Interviewer: The target is an SRPBCC family protein from the Streptomyces aurantiacus group: MRVDQVFPHPPAKVWRALTEPRLLVQWQMQGAEAFRLEVLAFEPQRMPSLRWTDADPANSADWTVTWKVEQEGRGTRLFLVHEGFDPDDPAQLMARSIMDGGWRTHVMRALGHTMERI

The starting binder is an antibody Fv: VH: QVQLVQSGAEVKKPGASVKVSCKASGYIFGIAGIHWVRQAPGQGLEWMGRIQPYAGVTKYAPRLQDRVTMTRDTSTSTVYMELSSLRSEDTAVYYCASLHFILDYWGQGTTVTVSS VL: DVVMTQSPLSLPVTLGQPASISCKSSQSLVDSKGNTYLNWFQQRPGQSPRRLIYQVSNRAPGVPDRFSGSGSGTDFTLKISRVEAEDVGVYYCLQATKDGYLFGQGTRLEIK

In silico complex, binder last:
Amino acid sequence: MRVDQVFPHPPAKVWRALTEPRLLVQWQMQGAEAFRLEVLAFEPQRMPSLRWTDADPANSADWTVTWKVEQEGRGTRLFLVHEGFDPDDPAQLMARSIMDGGWRTHVMRALGHTMERI
Amino acid sequence: QVQLVQSGAEVKKPGASVKVSCKASGYIFGIAGIHWVRQAPGQGLEWMGRIQPYAGVTKYAPRLQDRVTMTRDTSTSTVYMELSSLRSEDTAVYYCASLHFILDYWGQGTTVTVSS
Amino acid sequence: DVVMTQSPLSLPVTLGQPASISCKSSQSLVDSKGNTYLNWFQQRPGQSPRRLIYQVSNRAPGVPDRFSGSGSGTDFTLKISRVEAEDVGVYYCLQATKDGYLFGQGTRLEIK
């Protein structure tokens, strides 16, 4: 699934919000701490890609979440791509719907608020 | 903070039923299964089953499958465990839990006492 | 059916000394992909259980490095290198599968 949002902030500020631990705790999805997070790829100031794993047999999640920071005028277009949902698993399809809502409404709004304070 | 808050203690007679609630806060309610685990006085932990809250899919321990029912109310982020045909051996603390690969969240426990 | 057997069931330990708890399964816990979902939980007096070790040997977040897990196949061990007063409680191994969860009987750790 894919989400993008335009922010009236320069790319460097958006990058800080995405990567600095004190800022991250202000916007990160509640419950993310139950996942093991691993860095898969990292392009400074442009792209981090993370593996999200919950390998408990009842939950079986192995997801890739990729952020991309692109300048747009005086602001930034921020992309998020969340992949790895098994299309043949009804529980994974439900999880995809829930995560789409969480990224689109809660996380993007919280990111905006975080950046207004720095 | 993810938090699981359970309903209060219950006293029941043999042959009755009990329904314990578990209200989840935070985003995890719809993503992962909620498990029920009980512990009789002085005894170990016994897994009873689980429910995936949004899909309503359940799995029950074979020893209990004829007596246990797990349900949910997605509008209140609450799951329920109902145990019927109670016996004195069902006297225990009942926990709800969200069990994940690297960490877990547990409710505070609900004491159910079955006595004549 | 699979049986998870812990030993000892009661473990009195002197403060600062090591402790070792065994968990044995009646059948191999290695799945078809080579994964082993063997976990260890701690229950302090009057508290809900909490995870210590996942997938045999990995510490959960916030668990002190004096706790370690090891083993393979049917035999698993939880070790505490130097027991502290806060370690008093009951320790459980847990097998997790898609069809259900199965706890060992528990090992009660007490300070002598």

Where do they meet?

Designer: Mainly at the target's Asp54 to Asn59 loop, its Glu33 to Arg36 stretch, and a hydrophobic helical patch of Met94, Ile98 and Met99. H: and L: mark the binder's heavy and light chains, and unprefixed residues are the target's. Numbering is sequential along each chain. Every effect rests on how a model rates a predicted interface, so structures and outcomes are computed, not measured.

Interviewer: Would H:G26Q + H:H100A outcompete the starting design, our first reference?

Designer: No, it is predicted to lose badly. H:His100 lies against Ala34 and hydrogen-bonds to Asp54, which alanine's methyl cannot do. That loss may matter, but the variant has no reliable pose, and neither substitution is tested alone.

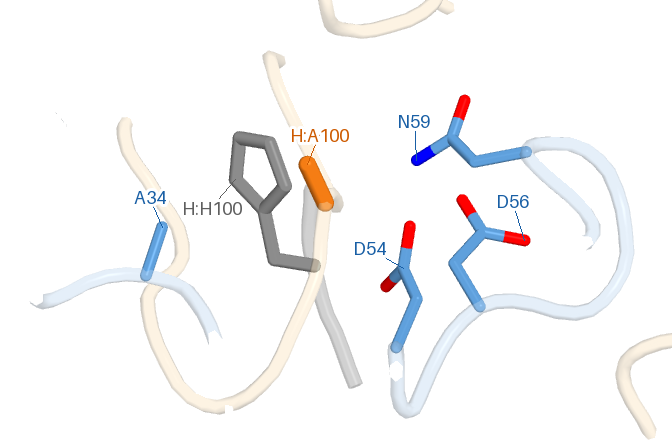
H:H100A near Ala34, Asp54, Asp56 and Asn59, with the old side chain gray, the new one orange and target residues blue. Here and below, any dashes link polar atoms that lie close in one sampled model; the text goes by what most predictions agree on, which may be fewer bonds.

Interviewer: Would L:A96W + L:K98D hurt the binder's grip?

Designer: Yes, predicted binding weakens sharply. Both original residues rest against Pro57. Tryptophan may crowd it, and aspartate brings negative charge toward an acidic loop, though no dependable pose emerges to confirm either idea.

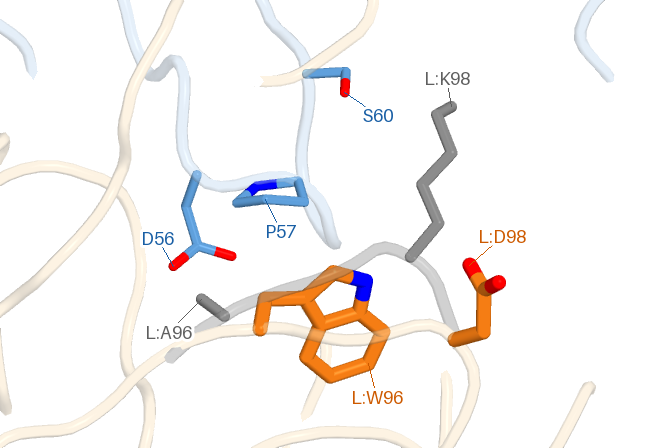
L:A96W + L:K98D laid onto the reference pose, near Asp56, Pro57 and Ser60.

Interviewer: Is H:I31Q + H:G33D + H:R50T bad news for binding?

Designer: Yes, computed binding suffers greatly. H:Ile31 touches Ile98 and Met99, the H:Gly33 backbone bonds to Asn59, and H:Arg50 meets Ala58. The variant's placement is uncertain, but glutamine plausibly suits the oily patch poorly, and aspartate may not fit where glycine does.

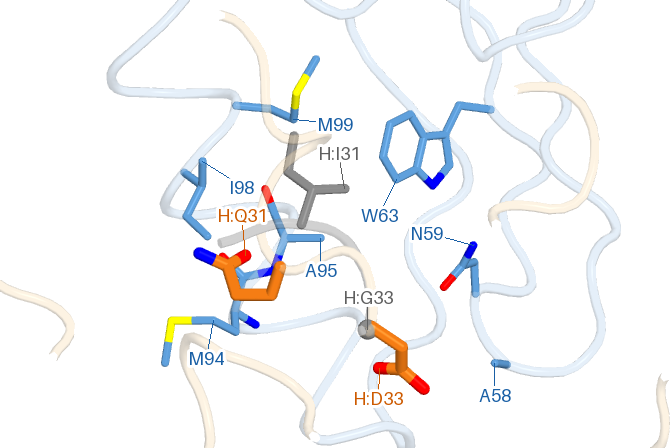
H:I31Q + H:G33D laid onto the reference pose, near Asn59, Ile98 and Met99.

Interviewer: Is H:G26A + H:F101T + L:Y37H going to bind worse?

Designer: No, better, by prediction, and it becomes the reference. H:Phe101 lies across Asp54, Ala55 and Asp56. Threonine keeps its backbone bond to Asp54 and adds hydrogen bonds to Asp54 and the backbones of Ala55 and Asp56, so a small polar group seems to suit this loop. L:His37 retains the Ala55 and Pro57 contacts, while H:Ala26 has no steady partner. Elsewhere, H:Gln52 gains a bond to the Ala58 backbone. The three substitutions share the credit.

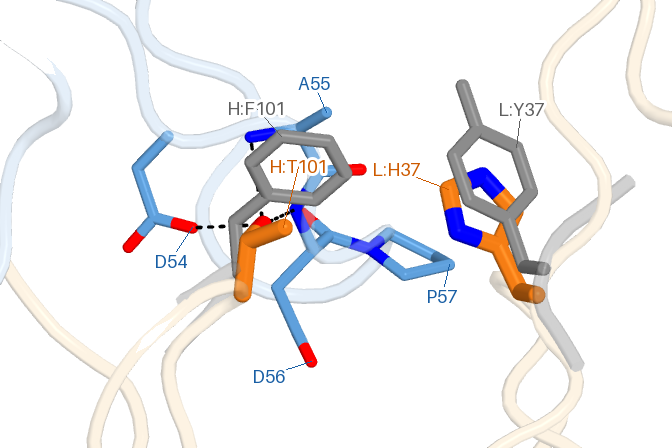
H:F101T + L:Y37H beside Asp54, Ala55, Asp56 and Pro57.

Interviewer: Describe how H:A26S + H:Y27D + L:A96F binds compared with the reference.

Designer: Far more weakly, the model predicts, with no settled pose. H:Tyr27 leans on Met29, Gln30 and Met99, a largely nonpolar setting that probably disfavors aspartate. Phenylalanine at L:96 may crowd Pro57, as suspected for tryptophan.

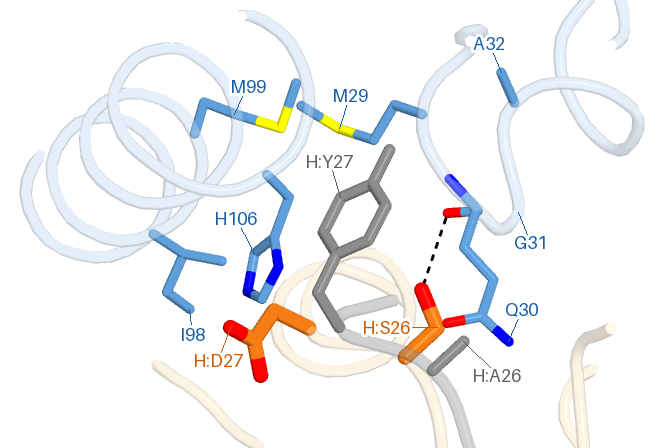
H:A26S + H:Y27D near Met29, Gln30 and Met99.

Interviewer: Would H:A26L + H:Y27F + H:Y105T outcompete the reference?

Designer: No, it is expected to lose. H:Tyr105 bonds to Glu33 and covers Glu33 and Ala34, whereas threonine, apparently too short, holds neither. H:Phe27 keeps Met29 but trades Gln30 and Met99 for Ile98 and Gly102. H:Leu26 adds no lasting contact.

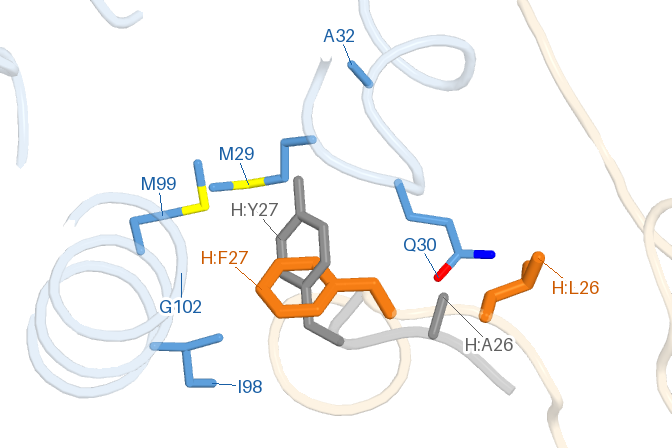
H:A26L + H:Y27F near Met29, Gln30, Ile98 and Gly102.

Interviewer: Would H:A32N + H:Y54M loosen the grip?

Designer: Yes, severely, in the prediction. H:Ala32 only grazes Asn59, while H:Tyr54 rests on Met94 and Ile98. The variant cannot be placed with confidence, and the old contacts don't explain so large a drop.

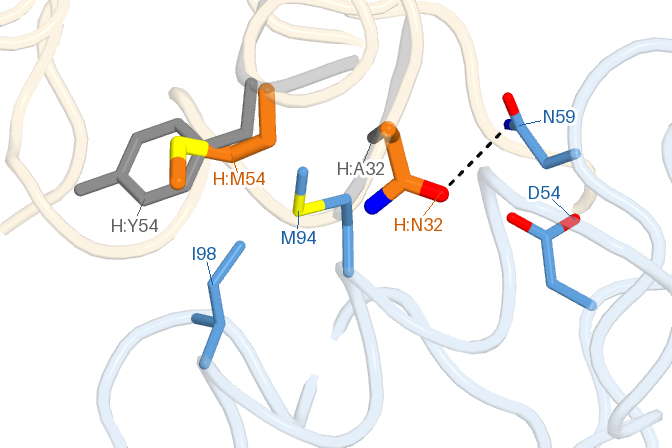
H:A32N + H:Y54M near Asp54, Asn59, Met94 and Ile98.

Interviewer: Frankly, is H:A32N + H:I102V + H:Y105L bad news?

Designer: Yes, modelled binding falls steeply. H:Ile102 spans Ala34, Phe35 and Arg36, and valine offers less reach. Leucine cannot reproduce the H:Tyr105 bond to Glu33. Without a trustworthy pose these remain suspicions, as does the recurring H:Asn32.

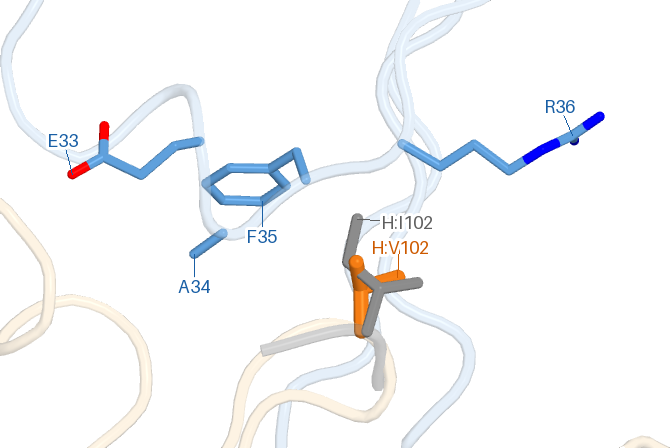
H:I102V beside Glu33, Ala34, Phe35 and Arg36.

Interviewer: Is H:Y27F + H:G30L going to bind worse?

Designer: Yes, it is predicted to. H:Phe27 keeps tyrosine's partners and adds Gly31, Ala32 and Phe35, and H:Leu30 presses on Ile98, which glycine only brushes. However, H:Ile102 loses Ala34. Extra packing is no guarantee of improvement, and the contacts leave the cause unclear.

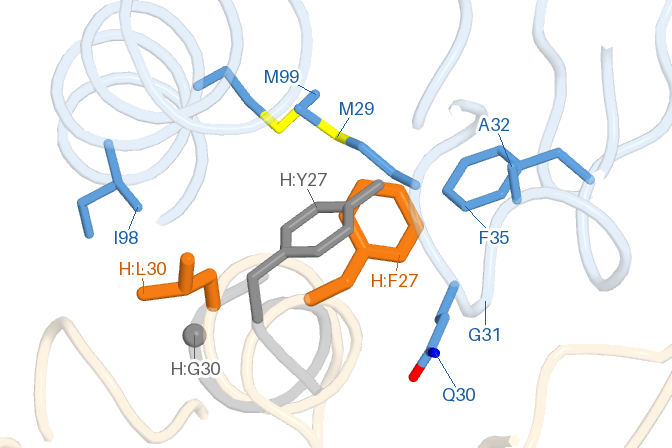
H:Y27F + H:G30L near Met29, Phe35, Ile98 and Met99.

Interviewer: How does H:G33P + H:T101V compare with the reference?

Designer: Its computed binding is much weaker. Valine resembles threonine in shape but lacks the hydroxyl. It still touches Ala55 and Asp56, yet only the backbone hydrogen bond to Asp54 survives. Proline, which has no backbone NH, replaces the H:Gly33 bond to Asn59 with packing against Ala58 and Asn59. Together they suggest that this loop needs hydrogen bonds as well as fit.

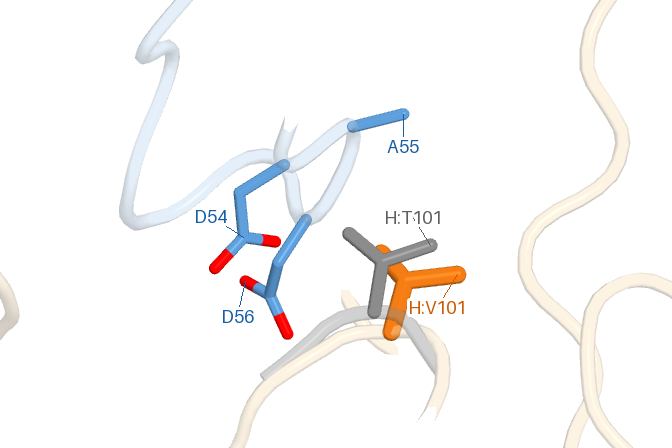
H:T101V beside Asp54, Ala55 and Asp56.

Interviewer: Would H:A55S + L:N35K + L:H37Y beat the reference?

Designer: No, it is predicted to trail far behind. Tyrosine restored at L:37 keeps Pro57 but loses Ala55, and the other two positions make no stable contact before or after. The H:Gln52 bond to Ala58 and the H:Thr101 backbone bond to Asp54 disappear, while H:Tyr27 reaches His106. That suggests the binder sits differently, at the loop's expense.

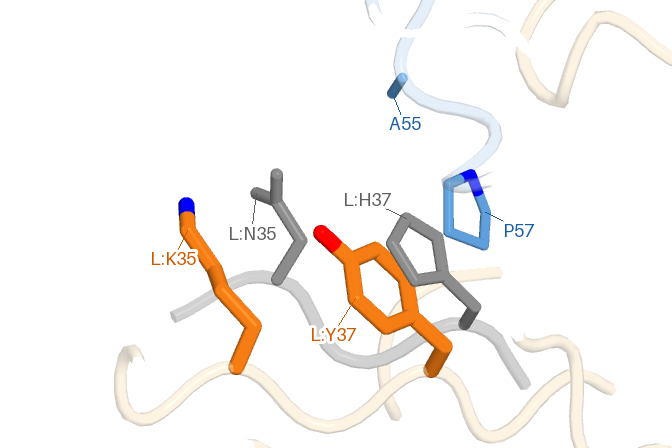
L:N35K + L:H37Y with Ala55 and Pro57.

Interviewer: Would H:Y105V + L:Y101L hurt the hold on the target?

Designer: Yes, the modelled hold weakens greatly, leaving no clear pose. Each tyrosine bonds to an acid, H:Tyr105 to Glu33 and L:Tyr101 to Asp56, and covers a nearby alanine. Valine and leucine supply neither ring nor hydroxyl, a plausible reason for the loss.

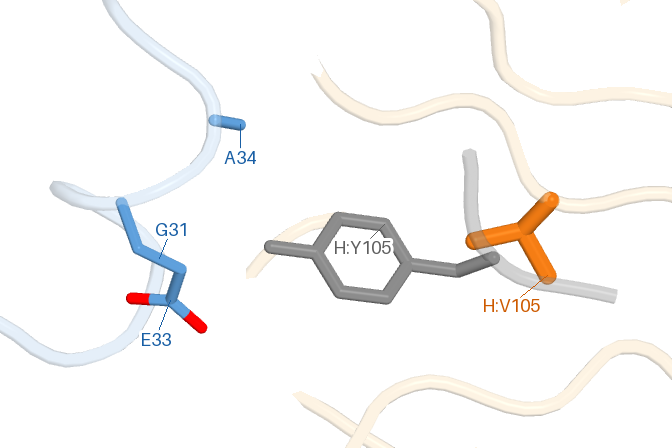
H:Y105V near Gly31, Glu33 and Ala34.

Interviewer: Does H:A55D + H:L103F + L:Y101W spell trouble?

Designer: Yes, predicted binding suffers heavily. H:Leu103 fits against Glu33 and Ala34, where phenylalanine may be too bulky, and tryptophan may disrupt the L:Tyr101 bond to Asp56. H:Ala55 has no regular partner to lose. The new geometry is too uncertain to check.

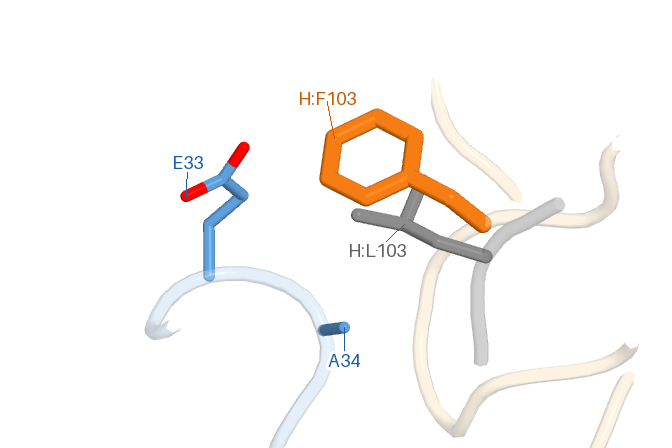
H:L103F beside Glu33 and Ala34.

Interviewer: Will H:Y27N + H:I28V + H:A32I bind worse?

Designer: Yes, according to the model. H:Asn27 retains Met29 but gives up Gln30 and Met99. H:Val28 picks up Met29 and Gly31, while H:Ile32, like alanine, merely skims Asn59. H:Ile102 also loses Ala34. The new contacts apparently fail to offset the losses.

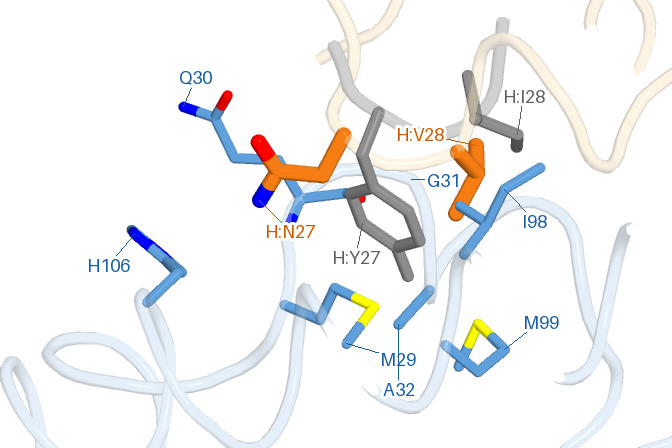
H:Y27N + H:I28V near Met29, Gln30, Gly31 and Met99.

Interviewer: Describe how H:A32L + H:Y54W compares with the reference.

Designer: It is expected to bind far more weakly, and no convincing pose appears. Both side chains grow, one beside Asn59 and the other against Met94 and Ile98. Poor shape matching is possible, but this round cannot say where.

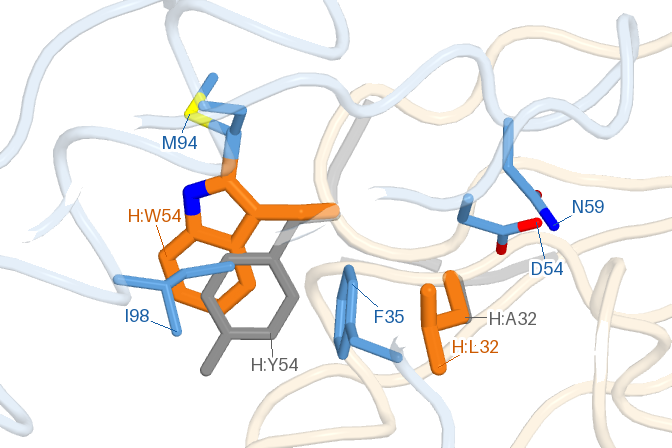
H:A32L + H:Y54W near Phe35, Asn59, Met94 and Ile98.

Interviewer: Would H:H35W + H:Y54F + H:L99R outcompete the reference?

Designer: No, the prediction puts it far behind. H:His35 grazes Ala58 and the H:Leu99 backbone bonds to Asn59, so larger replacements might obstruct the loop. H:Phe54 removes a hydroxyl near Met94 and Ile98. With the pose unresolved, blame stays open.

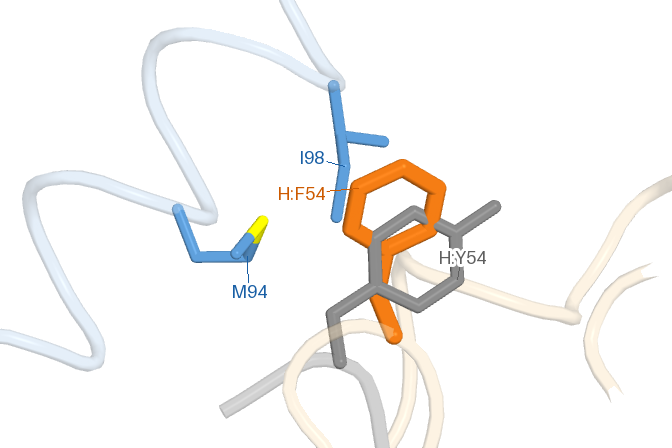
H:Y54F laid onto the reference pose, beside Met94 and Ile98.

Interviewer: Would H:A32Y + H:Y54E hurt the binder's grip?

Designer: No, it improves the predicted grip and becomes the reference. Where alanine hardly reaches Asn59, H:Tyr32 lies against Gly31, Phe35 and Asn59 and hydrogen-bonds to the Gly31 backbone. A long ring with a polar tip may bridge these two loops in a way asparagine, isoleucine and leucine cannot. H:Glu54 keeps Met94 but releases Ile98, while H:Tyr27 shifts onto Ile98 and Gly102, and H:Ile28 takes up Met29. Neither substitution is isolated, so the gain belongs to the pair.

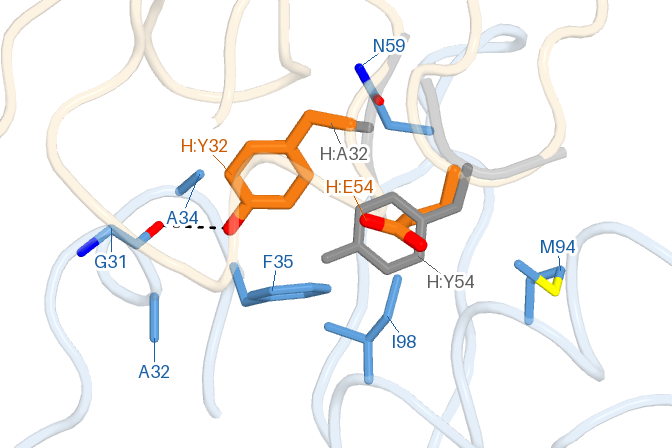
H:A32Y + H:Y54E near Gly31, Phe35, Asn59 and Met94.

Interviewer: Which design comes out best overall?

Designer: The one carrying H:G26A + H:A32Y + H:Y54E + H:F101T + L:Y37H. It is predicted to bind far better than the start, with moderate confidence in its interface: VH: QVQLVQSGAEVKKPGASVKVSCKASAYIFGIYGIHWVRQAPGQGLEWMGRIQPEAGVTKYAPRLQDRVTMTRDTSTSTVYMELSSLRSEDTAVYYCASLHTILDYWGQGTTVTVSS VL: DVVMTQSPLSLPVTLGQPASISCKSSQSLVDSKGNTHLNWFQQRPGQSPRRLIYQVSNRAPGVPDRFSGSGSGTDFTLKISRVEAEDVGVYYCLQATKDGYLFGQGTRLEIK

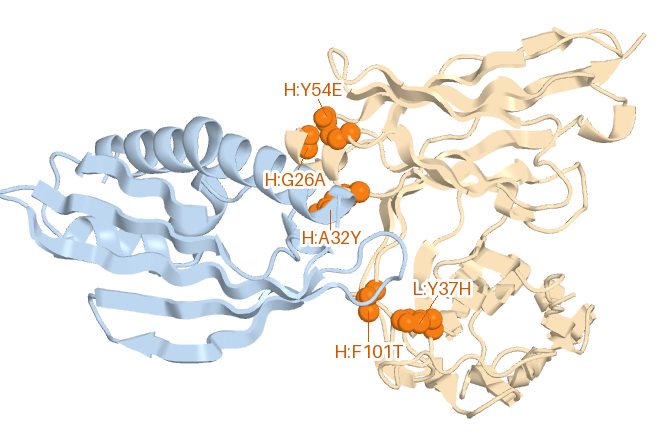
The final complex, with the target pale blue, the binder pale orange and side chains that differ from the start as orange spheres.

Interviewer: What does this target want from a binder?

Designer: The predictions favor hydrogen bonds along the Asp54 to Asn59 loop. H:His100 and a small hydroxyl side chain at H:101 engage Asp54, L:Tyr101 engages Asp56, and H:Gln52 reaches the Ala58 backbone. The backbones of H:Gly33 and H:Leu99 hold Asn59, while L:His37 and a small L:Ala96 accommodate Pro57.

Around Gly31 to Arg36, they favor tyrosines at H:32 and H:105, which both pack and bond, alongside aliphatic H:Ile102 and H:Leu103. The helix around Ile98 is covered by H:Tyr27 and H:Ile31, and H:54 need not be aromatic, at least alongside H:Tyr32.

They disfavor removing the groups that bond to Glu33, Asp54 and Asp56, replacing H:Gly33 or H:Tyr27, and putting large rings at L:96. Every round combines substitutions, so each preference for a single position remains an inference.